A tyrosine flanked by acidic residues sits on a helix of the target, a MerR family transcriptional regulator from Anaerostipes, possibly just one domain of it. The binder is an antibody Fv. Both the structures and the effects on binding come from modeling, and neither has been checked by experiment.

Target: MKTVREVSRLTDVSVRTFDYYDEIGLLCPDRVTEAGYGLYVTRALERLQNILLFRELEFSLKDIREILDRSDFDRQKALDQQI

Starting binder: VH: QVQLPESGPRLVKPSETLSLTCSVSGESISNGDYSWTWIRQHPGKGLEWIGNIAATGFTKYSPSLKTRLTISIDTSKNQFYLRLNSATAADTAVYYCARIELLESESIHPYRLIDVWGQGTTVTVSS VL: DIVMTQSPLSLPVTPGEPASISCRSSQSLVDSGGNTLLDWYLQKPGQSPQLLIYLASNRFSGVPDRFSGSGSGTYFTLKISRVEAEDVGVYYCMQTFESPLTFGQGTKVEIK

Numbering runs sequentially along each chain. Binder residues are marked heavy or light, and unmarked ones belong to the target. Each variant is built on and compared with the incumbent, the best design so far. Initially that is the starting binder, which has no reliable pose and so no assignable contacts.

## Variant 1

What does mutating light glutamate 98 to methionine, in CDR-L3, do?

Prediction: Affinity is lower. The pose remains uncertain, so contacts cannot explain why.

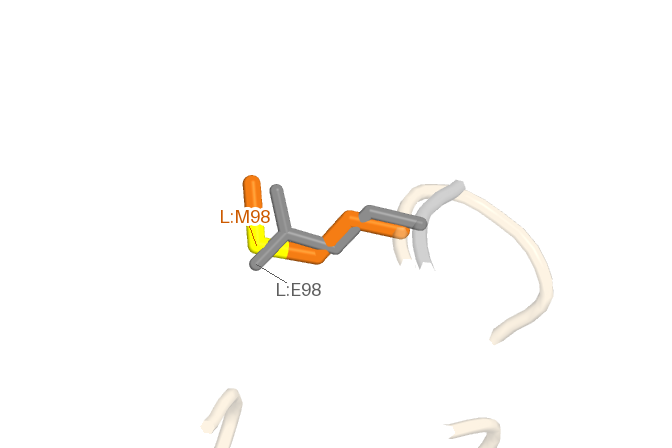
Light glutamate 98 to methionine, with no target residue near enough to draw; close-ups show old side chains gray, new ones orange and the target blue. These views use one predicted model apiece and draw its polar contacts as dashes; some don't hold up in repeat predictions, and the text doesn't count them.

## Variant 2

What follows from heavy glutamate 104 to tryptophan and heavy histidine 109 to aspartate, both in CDR-H3?

Prediction: The pair is harmless, but no real help. The tryptophan lies against Ile24, Leu61 and Lys62, and the aspartate forms a salt bridge with Arg16. Despite these plausible contacts, the incumbent stays.

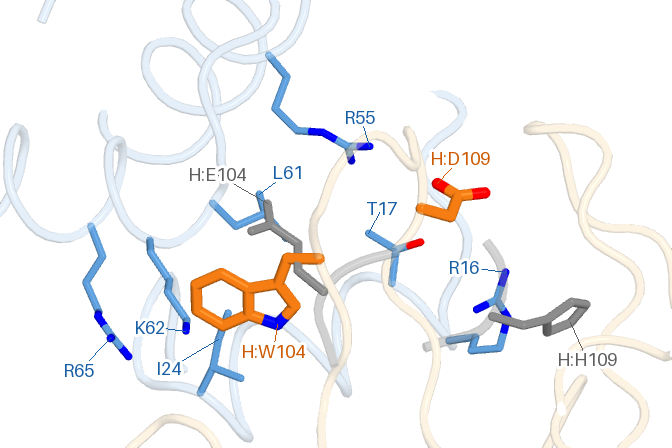
Heavy glutamate 104 to tryptophan and histidine 109 to aspartate, with Arg16, Ile24, Leu61 and Lys62.

## Variant 3

How do heavy aspartate 33 to asparagine (CDR-H1) and heavy threonine 56 to glutamine (CDR-H2) fare?

Prediction: The two amides together are harmful. No dependable pose emerges to suggest a cause.

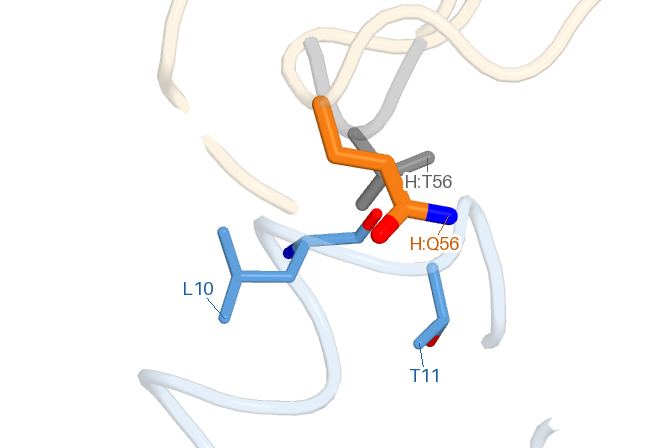
Heavy threonine 56 to glutamine, with Leu10 and Thr11.

## Variant 4

What if CDR-H2 takes heavy phenylalanine 58 to valine and heavy lysine 60 to glycine?

Prediction: Shrinking both side chains destabilizes the complex. The binder's placement is still unresolved, leaving the loss unexplained.

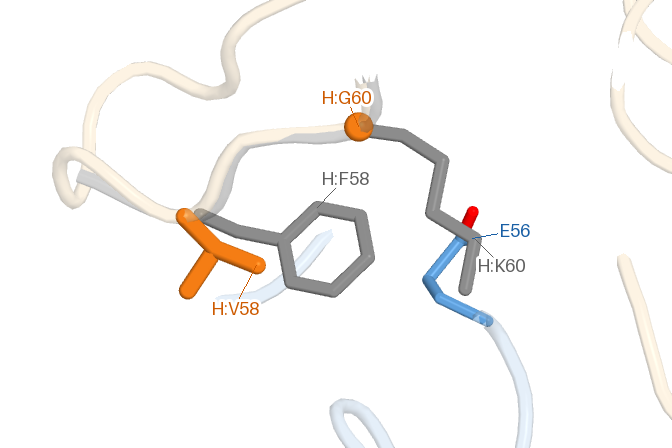
Heavy phenylalanine 58 to valine and lysine 60 to glycine, with Glu56.

## Variant 5

What comes of heavy leucine 103 to arginine, in CDR-H3?

Prediction: Affinity is far higher, and this becomes the incumbent. The binder now has a defined pose, with heavy Arg103 making a backbone hydrogen bond to Tyr20. That bond needs no particular side chain, so it does not explain arginine's advantage.

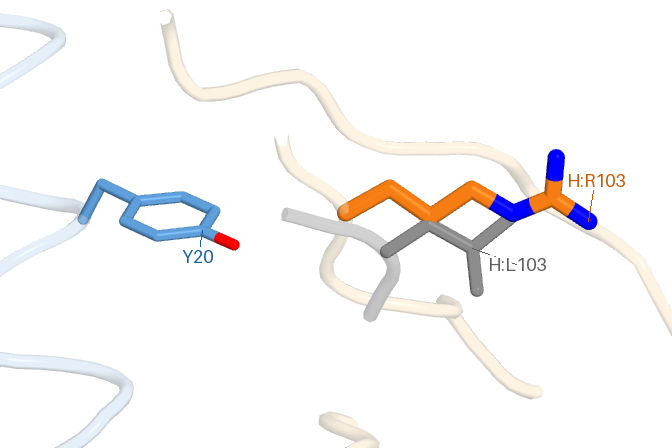
Heavy leucine 103 to arginine, with Tyr20.

## Variant 6

Heavy Arg112 rests on Tyr20 and pairs with Glu23, while light Leu37 leans on Arg16. What happens with heavy arginine 112 to methionine and light leucine 37 to glutamate?

Prediction: The combination is harmful. The glutamate gains a salt bridge to Arg16, but the methionine has no lasting contact, and light Phe97 loses its backbone hydrogen bond to Arg16. The new charge pair apparently cannot offset the losses.

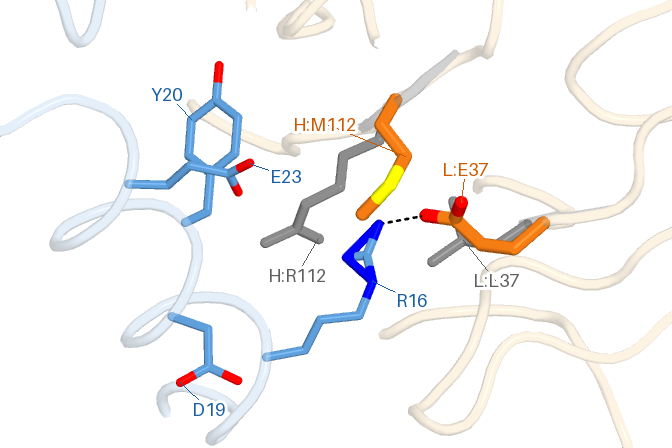
Heavy arginine 112 to methionine and light leucine 37 to glutamate, with Arg16, Tyr20 and Glu23.

## Variant 7

Heavy Thr56 hydrogen-bonds to the backbone of Asp22 and Glu23, and light Phe97's backbone bonds to Arg16. How do heavy threonine 56 to isoleucine and light phenylalanine 97 to isoleucine compare?

Prediction: They strongly destabilize the complex, and the pose becomes unreliable. Isoleucine lacks threonine's hydroxyl, a plausible cause, though the light mutation may contribute.

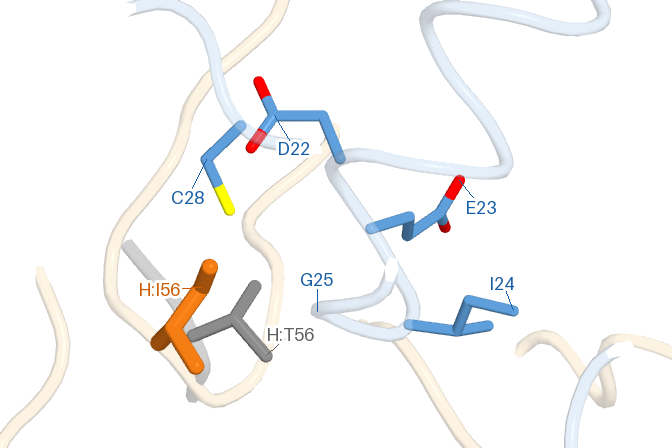
Heavy threonine 56 to isoleucine, with Asp22, Glu23 and Ile24.

## Variant 8

Heavy Gly32, in CDR-H1, only grazes Ile24. What is the effect of heavy glycine 32 to proline?

Prediction: Affinity is essentially unchanged, and the incumbent stays. The proline meets Arg65, heavy Leu102 gains a backbone hydrogen bond to Tyr20, and heavy Pro110 reaches Thr17, all without clear benefit.

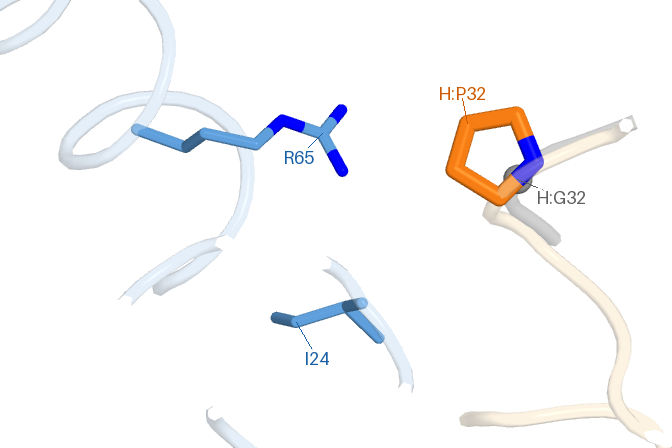
Heavy glycine 32 to proline, with Ile24 and Arg65.

## Variant 9

Heavy Ile108, in CDR-H3, sits against Arg55 and Glu58. What if heavy isoleucine 108 to phenylalanine accompanies heavy glycine 32 to proline, again replacing the glycine beside Ile24?

Prediction: The pair is helpful, and both mutations enter the incumbent. The phenylalanine lies along Glu58, Phe59 and Ser60, while the proline just brushes Ile24 and Arg65. Since proline alone made little difference, the gain probably comes from the flat ring covering this target loop.

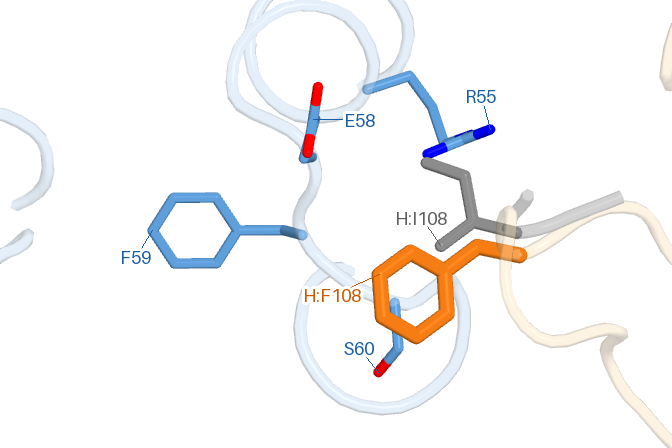
Heavy isoleucine 108 to phenylalanine, with Arg55, Glu58, Phe59 and Ser60.

## Variant 10

Heavy Ser107 makes a backbone hydrogen bond to Arg55, and heavy Arg112 still contacts Tyr20 and Glu23. What do heavy serine 107 to tyrosine and heavy arginine 112 to tryptophan bring?

Prediction: Affinity is much lower. The tryptophan touches Tyr20 and hydrogen-bonds to Glu23, but the tyrosine scarcely reaches Arg55, and heavy Pro110 leaves Leu61. The added bulk may distort CDR-H3, outweighing new bonds from heavy Thr56 to Glu23 and from heavy Pro110 and light Asp31 to Arg16.

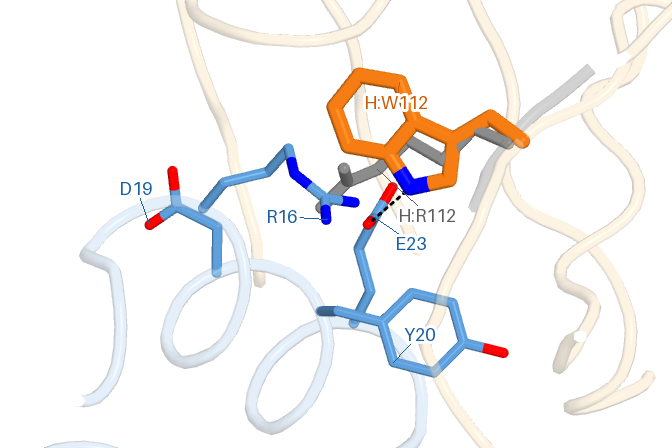
Heavy arginine 112 to tryptophan, with Arg16, Tyr20 and Glu23.

## Variant 11

Heavy Phe108 covers Glu58 through Ser60, and heavy Pro110 nestles against Thr17, Tyr20 and Leu61. What results from heavy phenylalanine 108 to isoleucine and heavy proline 110 to aspartate?

Prediction: This is very harmful, leaving no trustworthy pose. Isoleucine supported a pose earlier, so suspicion falls mainly on the aspartate, which puts a charge in a largely nonpolar spot and removes proline's rigidity.

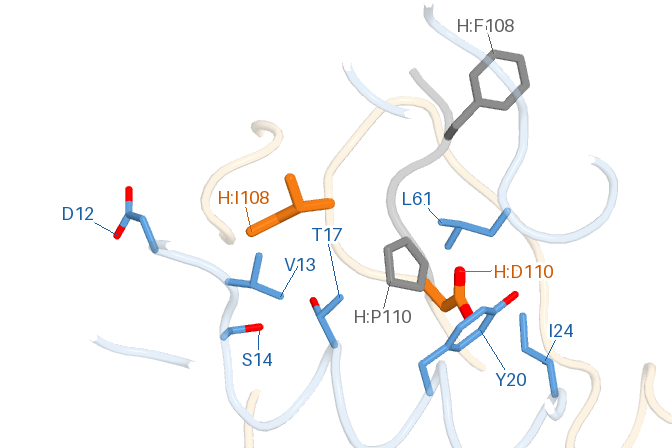
Heavy phenylalanine 108 to isoleucine and proline 110 to aspartate, with Thr17, Tyr20 and Leu61.

## Variant 12

Heavy Arg103 bonds through its backbone to Tyr20, and heavy Phe108 lines Glu58 through Ser60. Where do heavy arginine 103 to leucine and heavy phenylalanine 108 to tryptophan lead?

Prediction: The complex is less stable. Leucine keeps the Tyr20 bond, the tryptophan shifts to Arg55, Glu58 and Leu61, and heavy Ser107 gains a backbone bond with Leu61. Either undoing the helpful arginine or displacing the ring could be responsible.

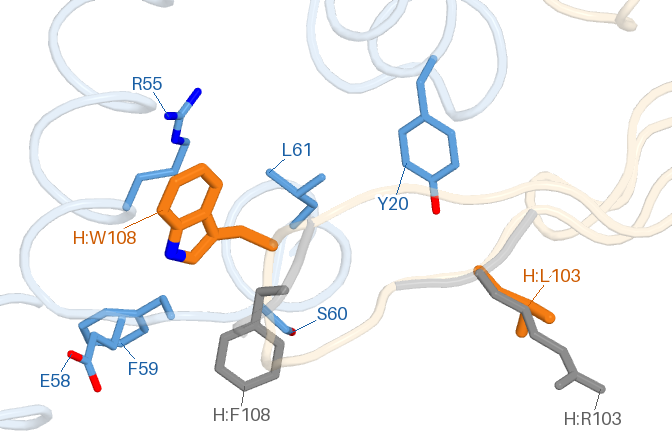
Heavy arginine 103 to leucine and phenylalanine 108 to tryptophan, with Tyr20, Arg55, Glu58 and Leu61.

## Variant 13

Heavy Ser35, in CDR-H1, touches and hydrogen-bonds to Glu23. How does heavy serine 35 to arginine fare?

Prediction: Affinity drops sharply, and the binder has no clear placement. Although arginine complements glutamate in charge, it probably cannot fit where serine sat so close.

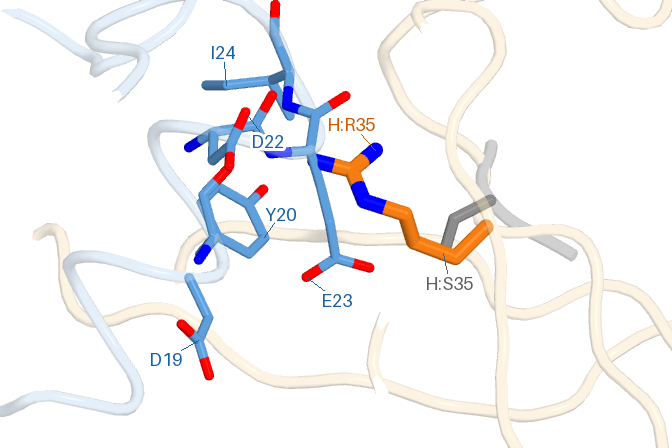
Heavy serine 35 to arginine, with Asp19, Tyr20, Asp22 and Glu23.

## Variant 14

Heavy Thr56 hydrogen-bonds to Asp22's backbone, and heavy Phe58 spans Asp19, Asp22 and Glu23. What about heavy threonine 56 to leucine with heavy phenylalanine 58 to tryptophan?

Prediction: Together they greatly destabilize the complex. The tryptophan keeps those contacts and adds a hydrogen bond to Asp19, whereas the leucine merely skims Gly25. Losing the hydroxyl is again a likely factor, though the larger ring could also matter.

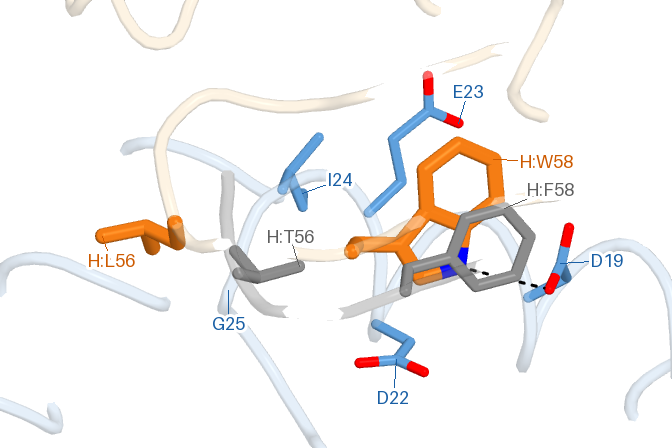
Heavy threonine 56 to leucine and phenylalanine 58 to tryptophan, with Asp19, Asp22, Glu23 and Gly25.

## Variant 15

Heavy Pro110 contacts Thr17, Tyr20 and Leu61, and heavy Arg112 contacts Tyr20 and Glu23. What follows from heavy proline 110 to serine and heavy arginine 112 to phenylalanine?

Prediction: The result is severely harmful. The serine keeps Tyr20 and hydrogen-bonds to Arg16, which the phenylalanine also touches. Heavy Glu104 gains a salt bridge to Arg55, but heavy Asp33 loses one to Lys62, and heavy Arg103 loses its Tyr20 bond. Such scattered changes suggest that CDR-H3 rearranges, perhaps for lack of proline.

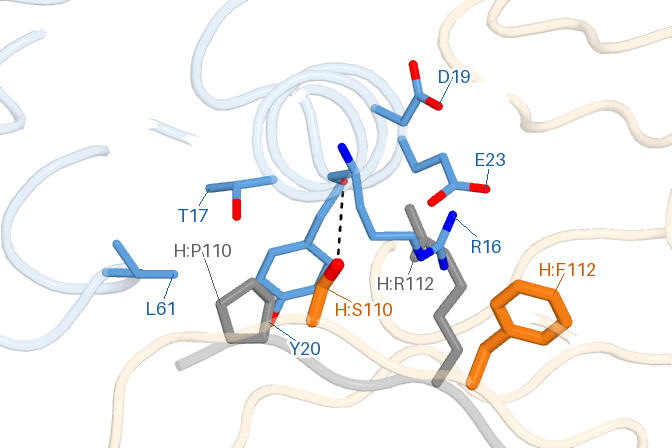
Heavy proline 110 to serine and arginine 112 to phenylalanine, with Arg16, Thr17, Tyr20, Glu23 and Leu61.

## Variant 16

Heavy Arg112 lies on Tyr20 and pairs with Glu23, while light Pro100, in CDR-L3, has no persistent contact. What do heavy arginine 112 to serine and light proline 100 to leucine do?

Prediction: They stabilize the complex, and both are carried forward. The serine hardly touches Tyr20, and the leucine makes no regular contact. Heavy Pro110 and light Asp31 gain bonds to Arg16, and light Ser99 hydrogen-bonds to Asp19. The neighboring loops may settle better, but neither mutation can be credited alone, and the same Arg16 bonds appeared in variant 10.

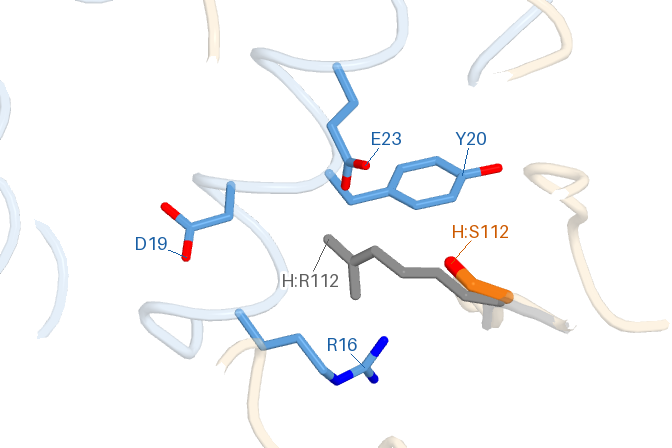
Heavy arginine 112 to serine, with Arg16, Asp19, Tyr20 and Glu23.

## Variant 17

Heavy Tyr111 lightly touches Arg16 and Tyr20, and light Ser99 sits against Asp19, hydrogen-bonding to it. What comes of heavy tyrosine 111 to serine and light serine 99 to arginine?

Prediction: Affinity is far lower. The new serine only brushes Tyr20, and the arginine pairs with Glu23 instead of Asp19. Heavy Glu104 loses its bond to Lys62's backbone, and heavy Pro110 leaves Leu61. The arginine may crowd the interface, or the tyrosine may have braced CDR-H3.

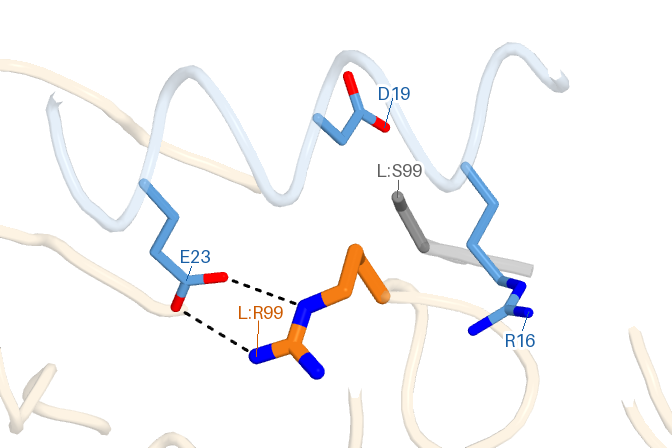
Light serine 99 to arginine, with Arg16, Asp19 and Glu23.

## What the target wants

Variant 16 is the best overall, with a confidently modeled interface and far higher predicted affinity than the start. It carries heavy Pro32, Arg103, Phe108 and Ser112, plus light Leu100.

Final binder: VH: QVQLPESGPRLVKPSETLSLTCSVSGESISNPDYSWTWIRQHPGKGLEWIGNIAATGFTKYSPSLKTRLTISIDTSKNQFYLRLNSATAADTAVYYCARIELRESESFHPYSLIDVWGQGTTVTVSS VL: DIVMTQSPLSLPVTPGEPASISCRSSQSLVDSGGNTLLDWYLQKPGQSPQLLIYLASNRFSGVPDRFSGSGSGTYFTLKISRVEAEDVGVYYCMQTFESLLTFGQGTKVEIK

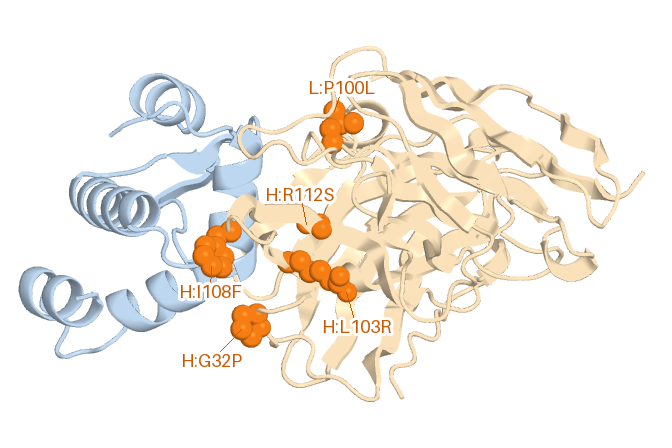
The whole final complex, target pale blue and binder pale orange, with side chains that differ from the start as orange spheres.

The predictions favor a CDR-H3 that covers Tyr20 and reaches the stretch from Arg55 to Lys62. Heavy Arg103 brings the clearest gain, for reasons the contacts leave open. Heavy Leu102 and Pro110 supply nonpolar surface around Tyr20, and heavy Phe108 lays a ring along Glu58 through Ser60.

On the acidic helix face, the models favor small hydroxyl side chains: heavy Ser35 at Glu23, heavy Thr56 at Asp22 and light Ser99 at Asp19. Heavy Phe58 packs alongside, heavy Lys60 pairs with Asp19, and light Asp31 pairs with Arg16. Heavy position 112 can be small, at least alongside light Leu100.

The predictions disfavor arginine at heavy 35. Less certainly, because the mutations came in pairs, they disfavor arginine at light 99, nonpolar residues at heavy 56, bulky nonpolar ones at heavy 112 and replacing heavy Pro110. A new salt bridge is no guarantee of higher predicted affinity.